Mutating an antibody against a putative integron gene cassette protein

A loop tyrosine, the first of an adjacent pair, is a landmark of this site on a bacterial putative integron gene cassette protein. Around it lie charged and aromatic loop residues and one face of a helix. The binder is an antibody Fv, numbered sequentially along each chain. Nothing here comes from a binding experiment: every structure and every outcome is a prediction.

Target sequence: MQNNDGIGLMNDTKWDELRIAMYEYPQTLMWRTKDIENGYISEWDAEWYYHFRPSLNSYKTIEWVEILIDDEQTKQEIIKILKKIHVPGEVEETIIRVYGYAKDKYVDYI

Starting antibody: VH: QVQLVQSGAEVKKPGSSVKVSCKASGGTSSKSVVSWVRQAPGQGLEWMGSIIPLSQSTNYAQKFQGRVTITADESTSTAYMELSSLRSEDTAVYYCARLQKPTGEHWGQGTLVTVSS VL: DIQMTQSPSSVSASVGDRVTITCRASQGIIIFLNWYQQKPGKAPKLLIYAIDKLQSGVPSRFSGSGSGTDFTLTISSLQPEDFATYYCQQGYDEPTFGQGTKVEIK

The predicted pose of the binder on its target:
């Protein structure tokens, strides 16, 4: 039962598409997640293939994932990829954040 | 090319611990992943866990959670796997493997750990 | 855990034969399927990753195919150096390996 503590914005298919796209990107991109249930923020990770997975992070518990972007060319390339997947998120100076849930705020598509 | 050299074979008593090292050379990446896989005599392969040396982030197989500790020293390009509370069933060859872009996946030569009284 | 079941357990074949090894996952694993070769006394060697992508330096006689839960490694013309045990491995969830298929040259 979902009691509206957060509005789900992603499904397993979009999370899998994100995982595959980040794995296939030529450079290694660091990521970390925030858990919707307890607010825990993970350590930065580099492994999309083996670590960004349903059983470890449970897609249903991901409030957001942050992707660390260290140059503008990479940022623009990742934005294009994320637009193609059609994910809700925000672009910041060194971070792109993709939301699994909206917690009492509007989250637009990237 | 990346090469991985592991520490030598060990003979251990039940209840003790073992720590195996895995030193990389030849163009390693700071964003690599180091995994540990073991193989008991005459058996298949079993994943134990991995580490991201840059961030020290670890991931352990459920079976080994609580008994395995994986660490890495970036300054020496060396990863370590420590397995505690050893039993005879832990007798195996222990491999390290390093995955990095763009050079792919590289394996160490293996370290035989024999657990016997 | 996702179980990986290989078939056959062993195969005995002649040089030049086409050899096919199958691997079935207990659930869908998308693209997260690798094939490894291991010769006696040696570390495993990655042959194929992401179902069908050939690792650098691996001969083109090796190929992979499949989707969903069913995957195949094919050796189009078996060579004497292909005597080895082959493992599939999934990485969609906690990594697991198949039990292995031993290829013996007649």

Initially, the light-chain loops meet the target's helix at Asp16, Arg19 and Ile20, and its tyrosine pair, Tyr49 and Tyr50. The heavy-chain loops reach target residues from Tyr23 to Met30 and from Trp44 to Arg53. Each trial is compared with the baseline, the best design so far.

Trial 1. Heavy-chain serine 57 to threonine accompanies light-chain glycine 91 to isoleucine. The serine hydrogen-bonds to target Asp45, and the glycine's backbone to target Arg19. The pair is predicted to bind more tightly and becomes the baseline. Thr57 bonds instead to the backbone of target Trp44, while Ile91 rests against target Tyr49 and Tyr50. A hydrocarbon side chain against aromatic rings plausibly outweighs the lost hydrogen bonds, though this trial cannot divide the credit.

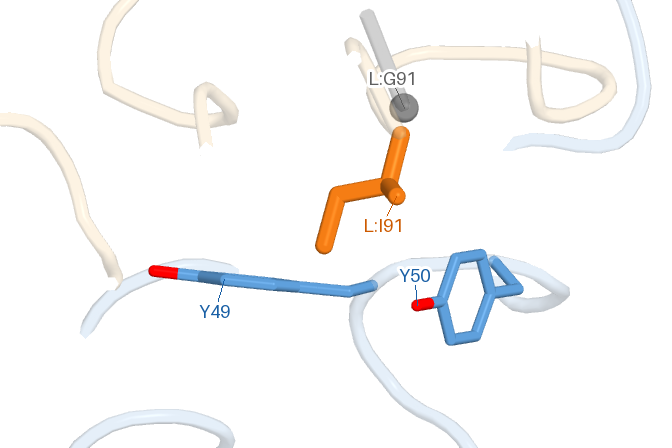
Light-chain glycine 91 to isoleucine beside target Tyr49 and Tyr50, with the old residue gray, the new one orange and the target's residues blue. Throughout, dashed lines are the polar contacts of just the one model drawn; only those that persist from model to model count as bonds in the text.

Trial 2. The mutations are heavy-chain lysine 101 to threonine and light-chain tyrosine 49 to tryptophan. The lysine hydrogen-bonds to the target backbone at Tyr23 and Tyr25 and lies along Pro26 and Gln27; the framework tyrosine grazes target Tyr23. This design scores below the baseline. The antibody shifts, with Thr101 touching target Tyr23 and the tryptophan meeting target Tyr23, Glu24 and Tyr49. The larger ring apparently cannot make up for losing the lysine's backbone bonds.

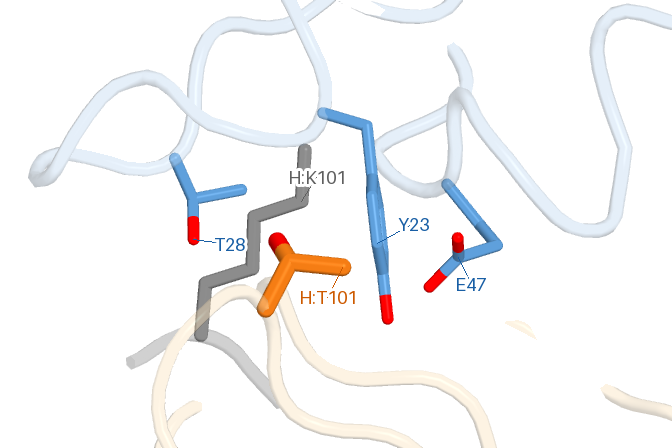
Heavy-chain lysine 101 to threonine near target Tyr23, Thr28 and Glu47, with the old binder overlaid on the new pose.

Trial 3. Heavy-chain serine 55 to phenylalanine joins heavy-chain lysine 101 to leucine. Both original residues hydrogen-bond to the target backbone, the serine at Trp44 and the lysine at Tyr23 and Tyr25. The combination is predicted to destabilize the complex. In a shifted pose, Phe55 meets target Met30 and Leu101 meets the tyrosine pair. Neither new side chain can hydrogen-bond, which may explain why these nonpolar contacts fall short.

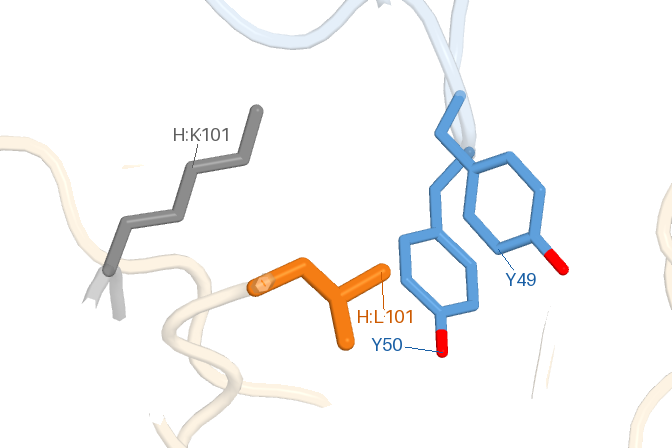
Heavy-chain lysine 101 to leucine beside target Tyr49 and Tyr50, with the old binder overlaid on the new pose.

Trial 4. Light-chain aspartate 93 to phenylalanine replaces a residue in faint contact with target Arg53, Ser55 and Leu56. The mutation is predicted to be damaging. Phe93 touches target Asn57 and bonds through its backbone to target Arg53, but light-chain Ile30 and Phe32 lose helix contacts. An acid may suit the arginine's neighborhood better than a bulky ring does.

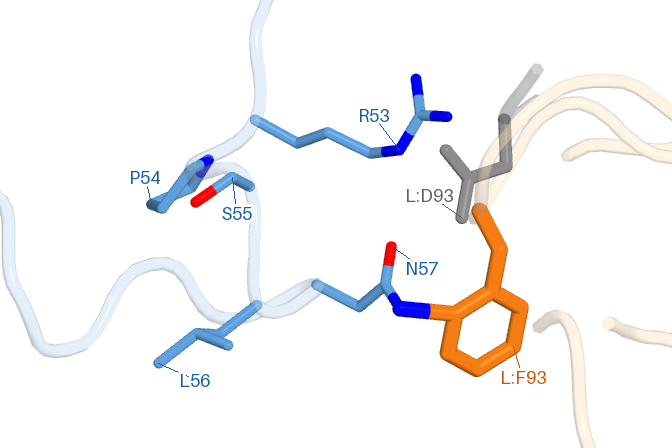
Light-chain aspartate 93 to phenylalanine with the target stretch from Arg53 to Asn57.

Trial 5. Heavy-chain glutamine 100 to aspartate comes with light-chain isoleucine 30 to leucine. The glutamine has no consistent target contact, while the isoleucine leans on target Asp16 and Ile20. The result is predicted to bind more weakly. Neither new residue keeps hold of the target. The lost helix contact could matter, as could adding negative charge near an acid-rich site.

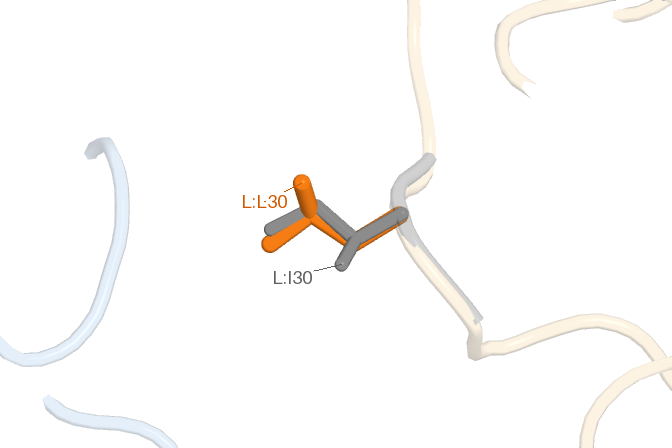
Light-chain isoleucine 30 to leucine, with the old binder overlaid on the new pose and no target residue near enough to draw.

Trial 6. Light-chain glutamine 89 to asparagine shortens a side chain with no lasting target contact in the baseline. The mutation is predicted to be tolerated, scoring about level, and is not kept. Asn89 also stays clear of the target. Nearby, light-chain Ile91 trades its packing against target Tyr50 for a backbone hydrogen bond, apparently an even exchange.

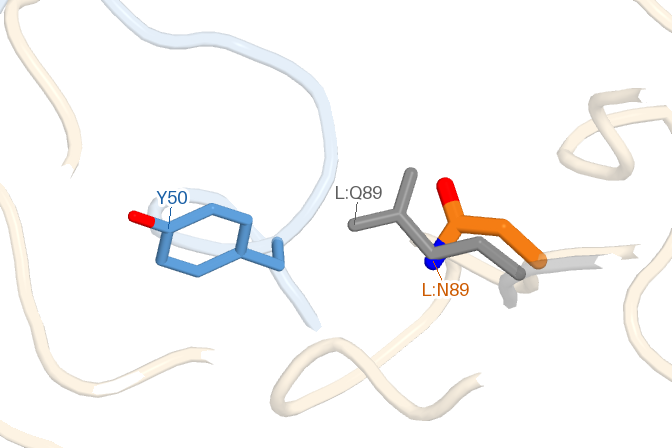
Light-chain glutamine 89 to asparagine near target Tyr50.

Trial 7. Heavy-chain threonine 57 to asparagine is paired with light-chain isoleucine 30 to leucine. The threonine bonds to the backbone of target Trp44, and the isoleucine touches target Asp16 and Ile20. This design scores above the baseline and replaces it. Asn57 preserves the bond and also reaches target Glu43, while Leu30 touches Asp16. The amide's extra reach may help, but neither mutation is isolated. Since Leu30 also appears in trial 5, its effect cannot be read from either pairing alone.

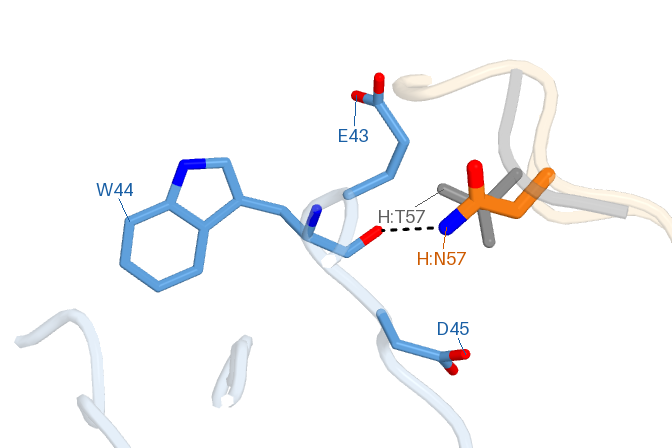
Heavy-chain threonine 57 to asparagine beside target Glu43, Trp44 and Asp45.

Trial 8. Light-chain isoleucine 91 to serine alters a residue that now lies against target Tyr23 and Tyr49. The serine version is predicted to bind more weakly. It retains only the Tyr49 contact, and heavy-chain Leu99 loses touch with that same ring. This single mutation suggests that position 91 needs nonpolar bulk to fill the space by the tyrosines.

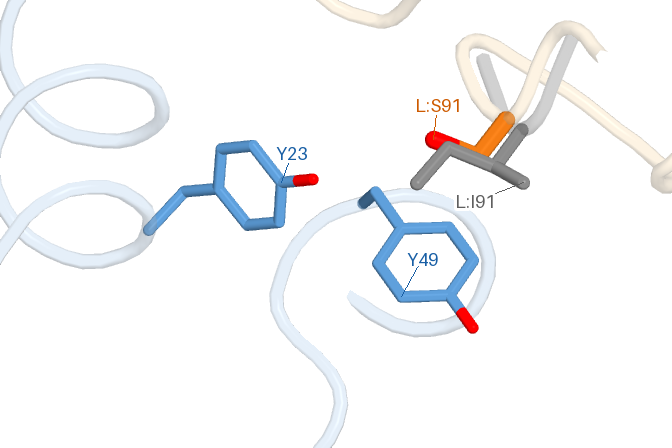
Light-chain isoleucine 91 to serine beside target Tyr23 and Tyr49.

Trial 9. Heavy-chain lysine 101 to phenylalanine is combined with light-chain alanine 50 to arginine. The lysine makes its backbone bonds to target Tyr23 and Tyr25, and the alanine brushes target Tyr23 and Glu24. Together they are predicted to be damaging. The antibody moves, Phe101 meets target Thr28, and Arg50 contacts target Tyr23 and Tyr49 and forms a salt bridge with Glu24. All three replacements of Lys101 so far shift the pose, suggesting that it is an anchor, although each comes with a second mutation.

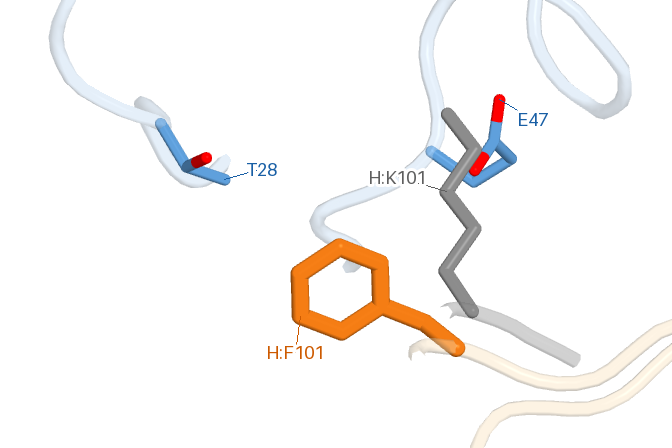
Heavy-chain lysine 101 to phenylalanine near target Thr28 and Glu47, with the old binder overlaid on the new pose.

Trial 10. Heavy-chain asparagine 57 to glycine removes the side chain that touches target Glu43 and bonds to the Trp44 backbone. Predicted binding is essentially unchanged, and the baseline keeps its asparagine. Gly57 makes no regular contact, so those interactions seem dispensable, which weakens the case for crediting the amide in trial 7.

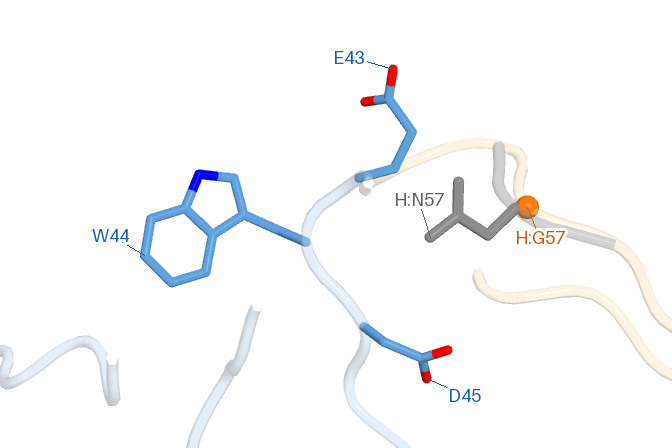
Heavy-chain asparagine 57 to glycine near target Glu43, Trp44 and Asp45.

Trial 11. Heavy-chain proline 102 to lysine accompanies light-chain leucine 30 to isoleucine. The proline skims target Pro26, and the leucine touches target Asp16. The pair scores below the baseline. Both new residues keep those contacts, but heavy-chain Lys101 slips away from target Pro26 and Gln27. The rigid proline may hold its neighbor in place, though the return to isoleucine could also contribute.

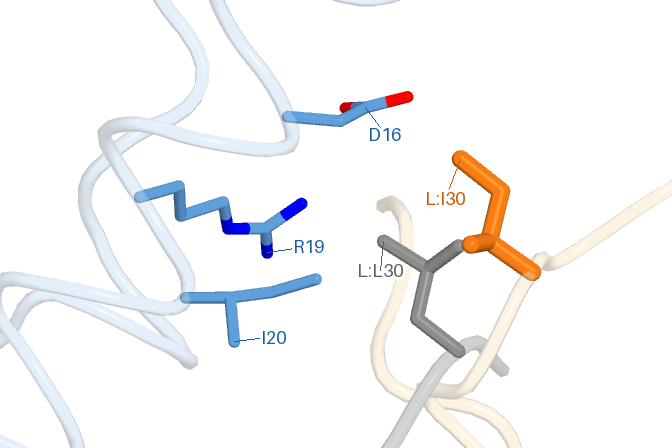
Light-chain leucine 30 to isoleucine beside target Asp16, Arg19 and Ile20.

Trial 12. Light-chain tyrosine 49 to histidine changes the framework ring that grazes target Tyr23. The swap is predicted to be tolerated, with no clear gain, and is not carried forward. Histidine makes the same glancing contact, so this position probably contributes little in the present pose.

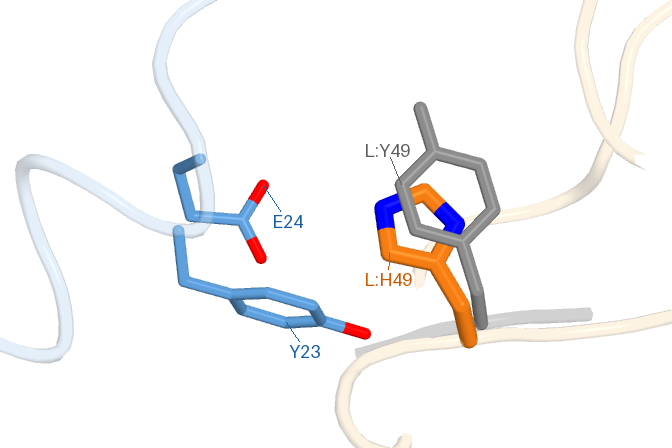
Light-chain tyrosine 49 to histidine near target Tyr23 and Glu24.

Trial 13. Heavy-chain serine 50 to histidine and light-chain alanine 50 to leucine enlarge two small residues. The serine just reaches target Glu47, and the alanine just reaches target Tyr23 and Glu24. The pair is predicted to destabilize the complex. His50 touches target Glu47 and hydrogen-bonds to target Tyr50, while Leu50 presses against Tyr23 and Glu24. However, light-chain Ile31 loses those last two partners and heavy-chain Leu99 loses target Tyr49, so the added bulk may simply displace existing contacts.

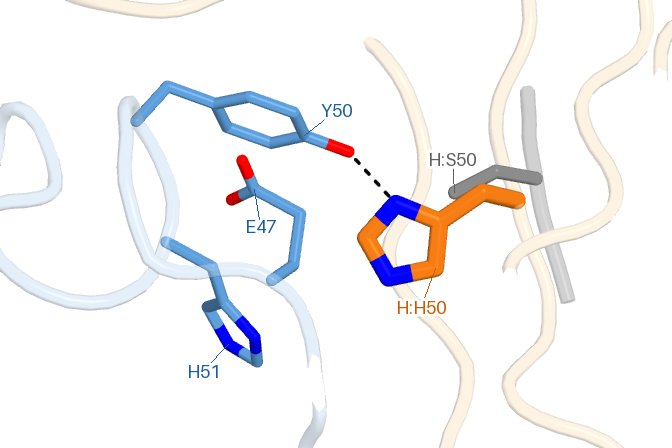
Heavy-chain serine 50 to histidine beside target Glu47, Tyr50 and His51.

Trial 14. Light-chain phenylalanine 32 to tyrosine comes with light-chain isoleucine 91 to threonine. Both originals touch target Tyr23 and Tyr49, and the phenylalanine also covers target Arg19 and Ile20. This design is predicted to bind far more weakly. Tyr32 loses the Ile20 contact and Thr91 loses Tyr23. Each adds a hydroxyl to a largely nonpolar cluster, where shedding its water is probably costly.

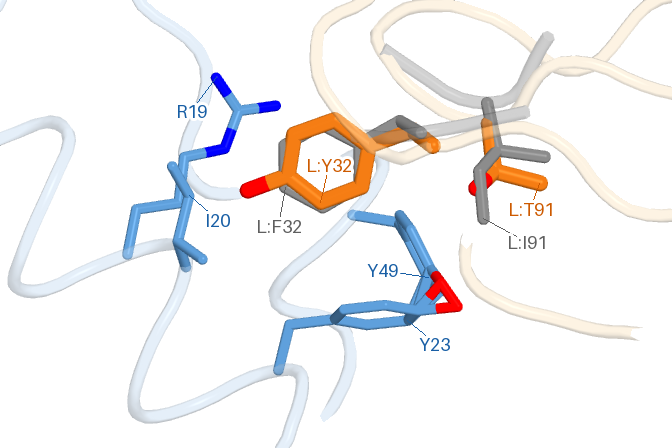
Light-chain phenylalanine 32 to tyrosine and isoleucine 91 to threonine among target Arg19, Ile20, Tyr23 and Tyr49.

Trial 15. Light-chain glutamate 94 to valine changes a residue resting against target Tyr50. The mutation is predicted to be advantageous and enters the baseline. Val94 keeps that contact, while light-chain Tyr92 gains a hydrogen bond to target Arg53 and light-chain Asp93 loses its salt bridge to it. A compact nonpolar group likely suits the tyrosine ring better than a carboxylate, which prefers water.

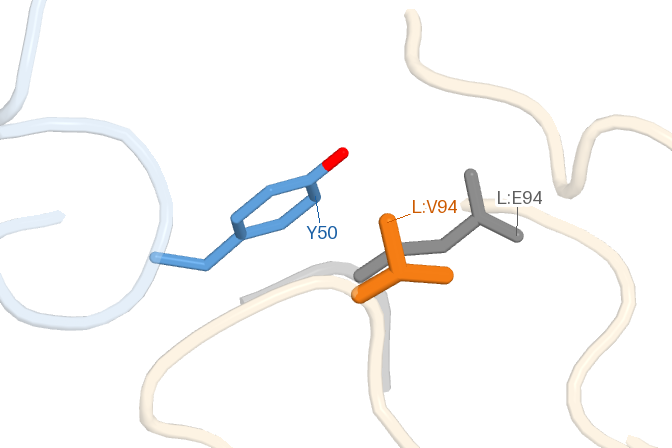
Light-chain glutamate 94 to valine beside target Tyr50.

Trial 16. The mutations are heavy-chain lysine 31 to arginine and heavy-chain isoleucine 52 to phenylalanine. The lysine touches target Thr28 and Met30, and the isoleucine target Asp45 and Ala46. The design scores about level with the baseline, which stands. Arg31 adds a bond to the Thr28 backbone and a salt bridge with target Asp70, and Phe52 extends to target Met30 and Trp44. Lost hydrogen bonds to target His51 and Arg53 may offset these gains.

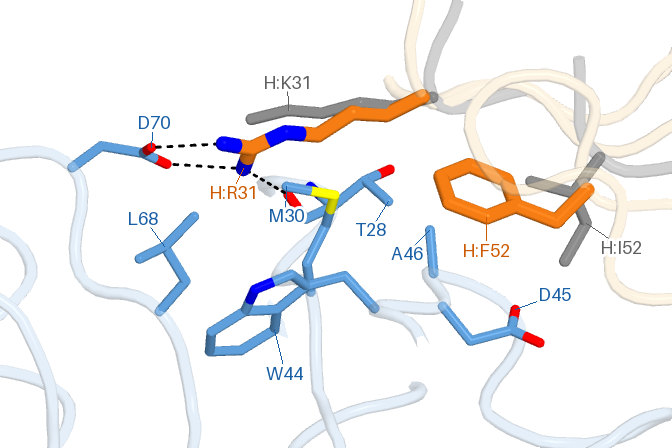
Heavy-chain lysine 31 to arginine and isoleucine 52 to phenylalanine with target Thr28, Met30, Trp44, Asp45, Ala46 and Asp70.

Trial 17. Light-chain isoleucine 91 to aspartate joins light-chain valine 94 to glutamate. The isoleucine contacts target Tyr23 and Tyr49, and the valine target Tyr50. The result scores far below the baseline. Asp91 keeps Tyr49 and gains a backbone bond to Tyr50 but loses Tyr23, while Glu94 only skims target Tyr50 and Arg53. Consistent with trials 8 and 15, this aromatic surface seems to prefer nonpolar partners.

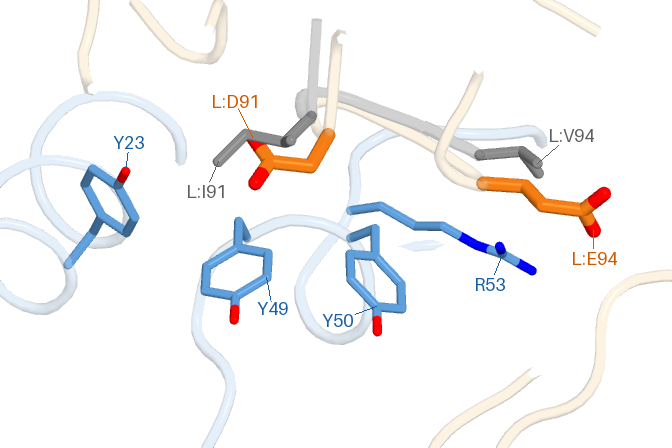
Light-chain isoleucine 91 to aspartate and valine 94 to glutamate with target Tyr23, Tyr49, Tyr50 and Arg53.

Trial 18. Light-chain isoleucine 31 to phenylalanine and light-chain phenylalanine 32 to isoleucine exchange two neighbors. The isoleucine touches target Ile20, Tyr23 and Glu24, and the phenylalanine target Arg19, Ile20, Tyr23 and Tyr49. The exchange is predicted to destabilize the complex greatly. The antibody repositions, Phe31 moves to target Thr13 and Asp16, and Ile32 gains Asp16 but gives up Tyr23. With composition unchanged, the placement of each shape appears to be what matters.

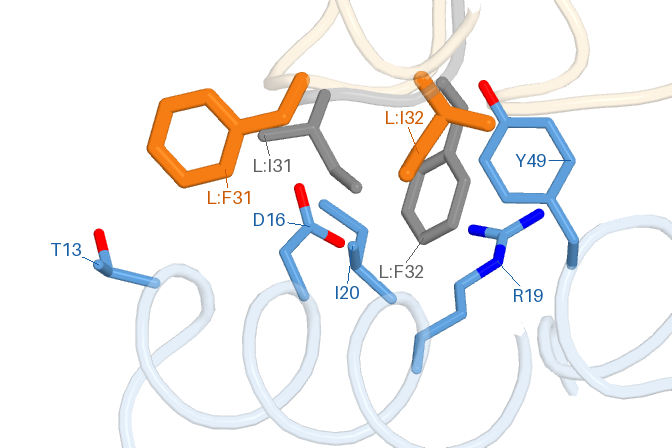
Light-chain isoleucine 31 to phenylalanine and phenylalanine 32 to isoleucine near target Thr13, Asp16, Arg19, Ile20 and Tyr49, with the old binder overlaid on the new pose.

The best design is the baseline from trial 15, carrying heavy-chain Asn57 and light-chain Leu30, Ile91 and Val94. It is predicted to bind far more tightly than the starting antibody, although its modelled interface is only moderately confident.

Final antibody: VH: QVQLVQSGAEVKKPGSSVKVSCKASGGTSSKSVVSWVRQAPGQGLEWMGSIIPLSQNTNYAQKFQGRVTITADESTSTAYMELSSLRSEDTAVYYCARLQKPTGEHWGQGTLVTVSS VL: DIQMTQSPSSVSASVGDRVTITCRASQGILIFLNWYQQKPGKAPKLLIYAIDKLQSGVPSRFSGSGSGTDFTLTISSLQPEDFATYYCQQIYDVPTFGQGTKVEIK

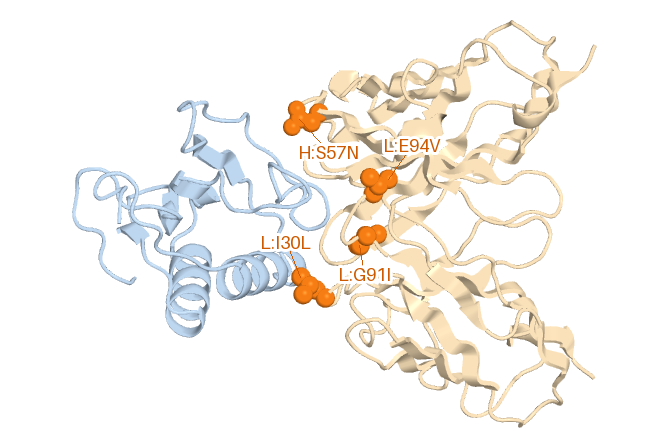
The whole final complex, with the target pale blue, the binder pale orange and side chains that differ from the start as orange spheres.

The predictions favor nonpolar side chains against the target's tyrosines. Single mutations support light-chain Ile91 against Tyr23 and Tyr49, and light-chain Val94 against Tyr50. Paired mutations suggest keeping light-chain Ile31 and Phe32, in that order, along the helix. They also favor heavy-chain Lys101, whose long, amine-tipped side chain can reach the target backbone at Met22, Tyr23 and Tyr25. Heavy-chain position 57 and light-chain positions 49 and 89 appear more forgiving.

The predictions argue against small polar or acidic residues at light-chain 91, an acid at light-chain 94, a bulky ring at light-chain 93, and enlarging position 50 in both chains together. New salt bridges and broader contacts bring no predicted gain in the trials where they come at the cost of existing ones.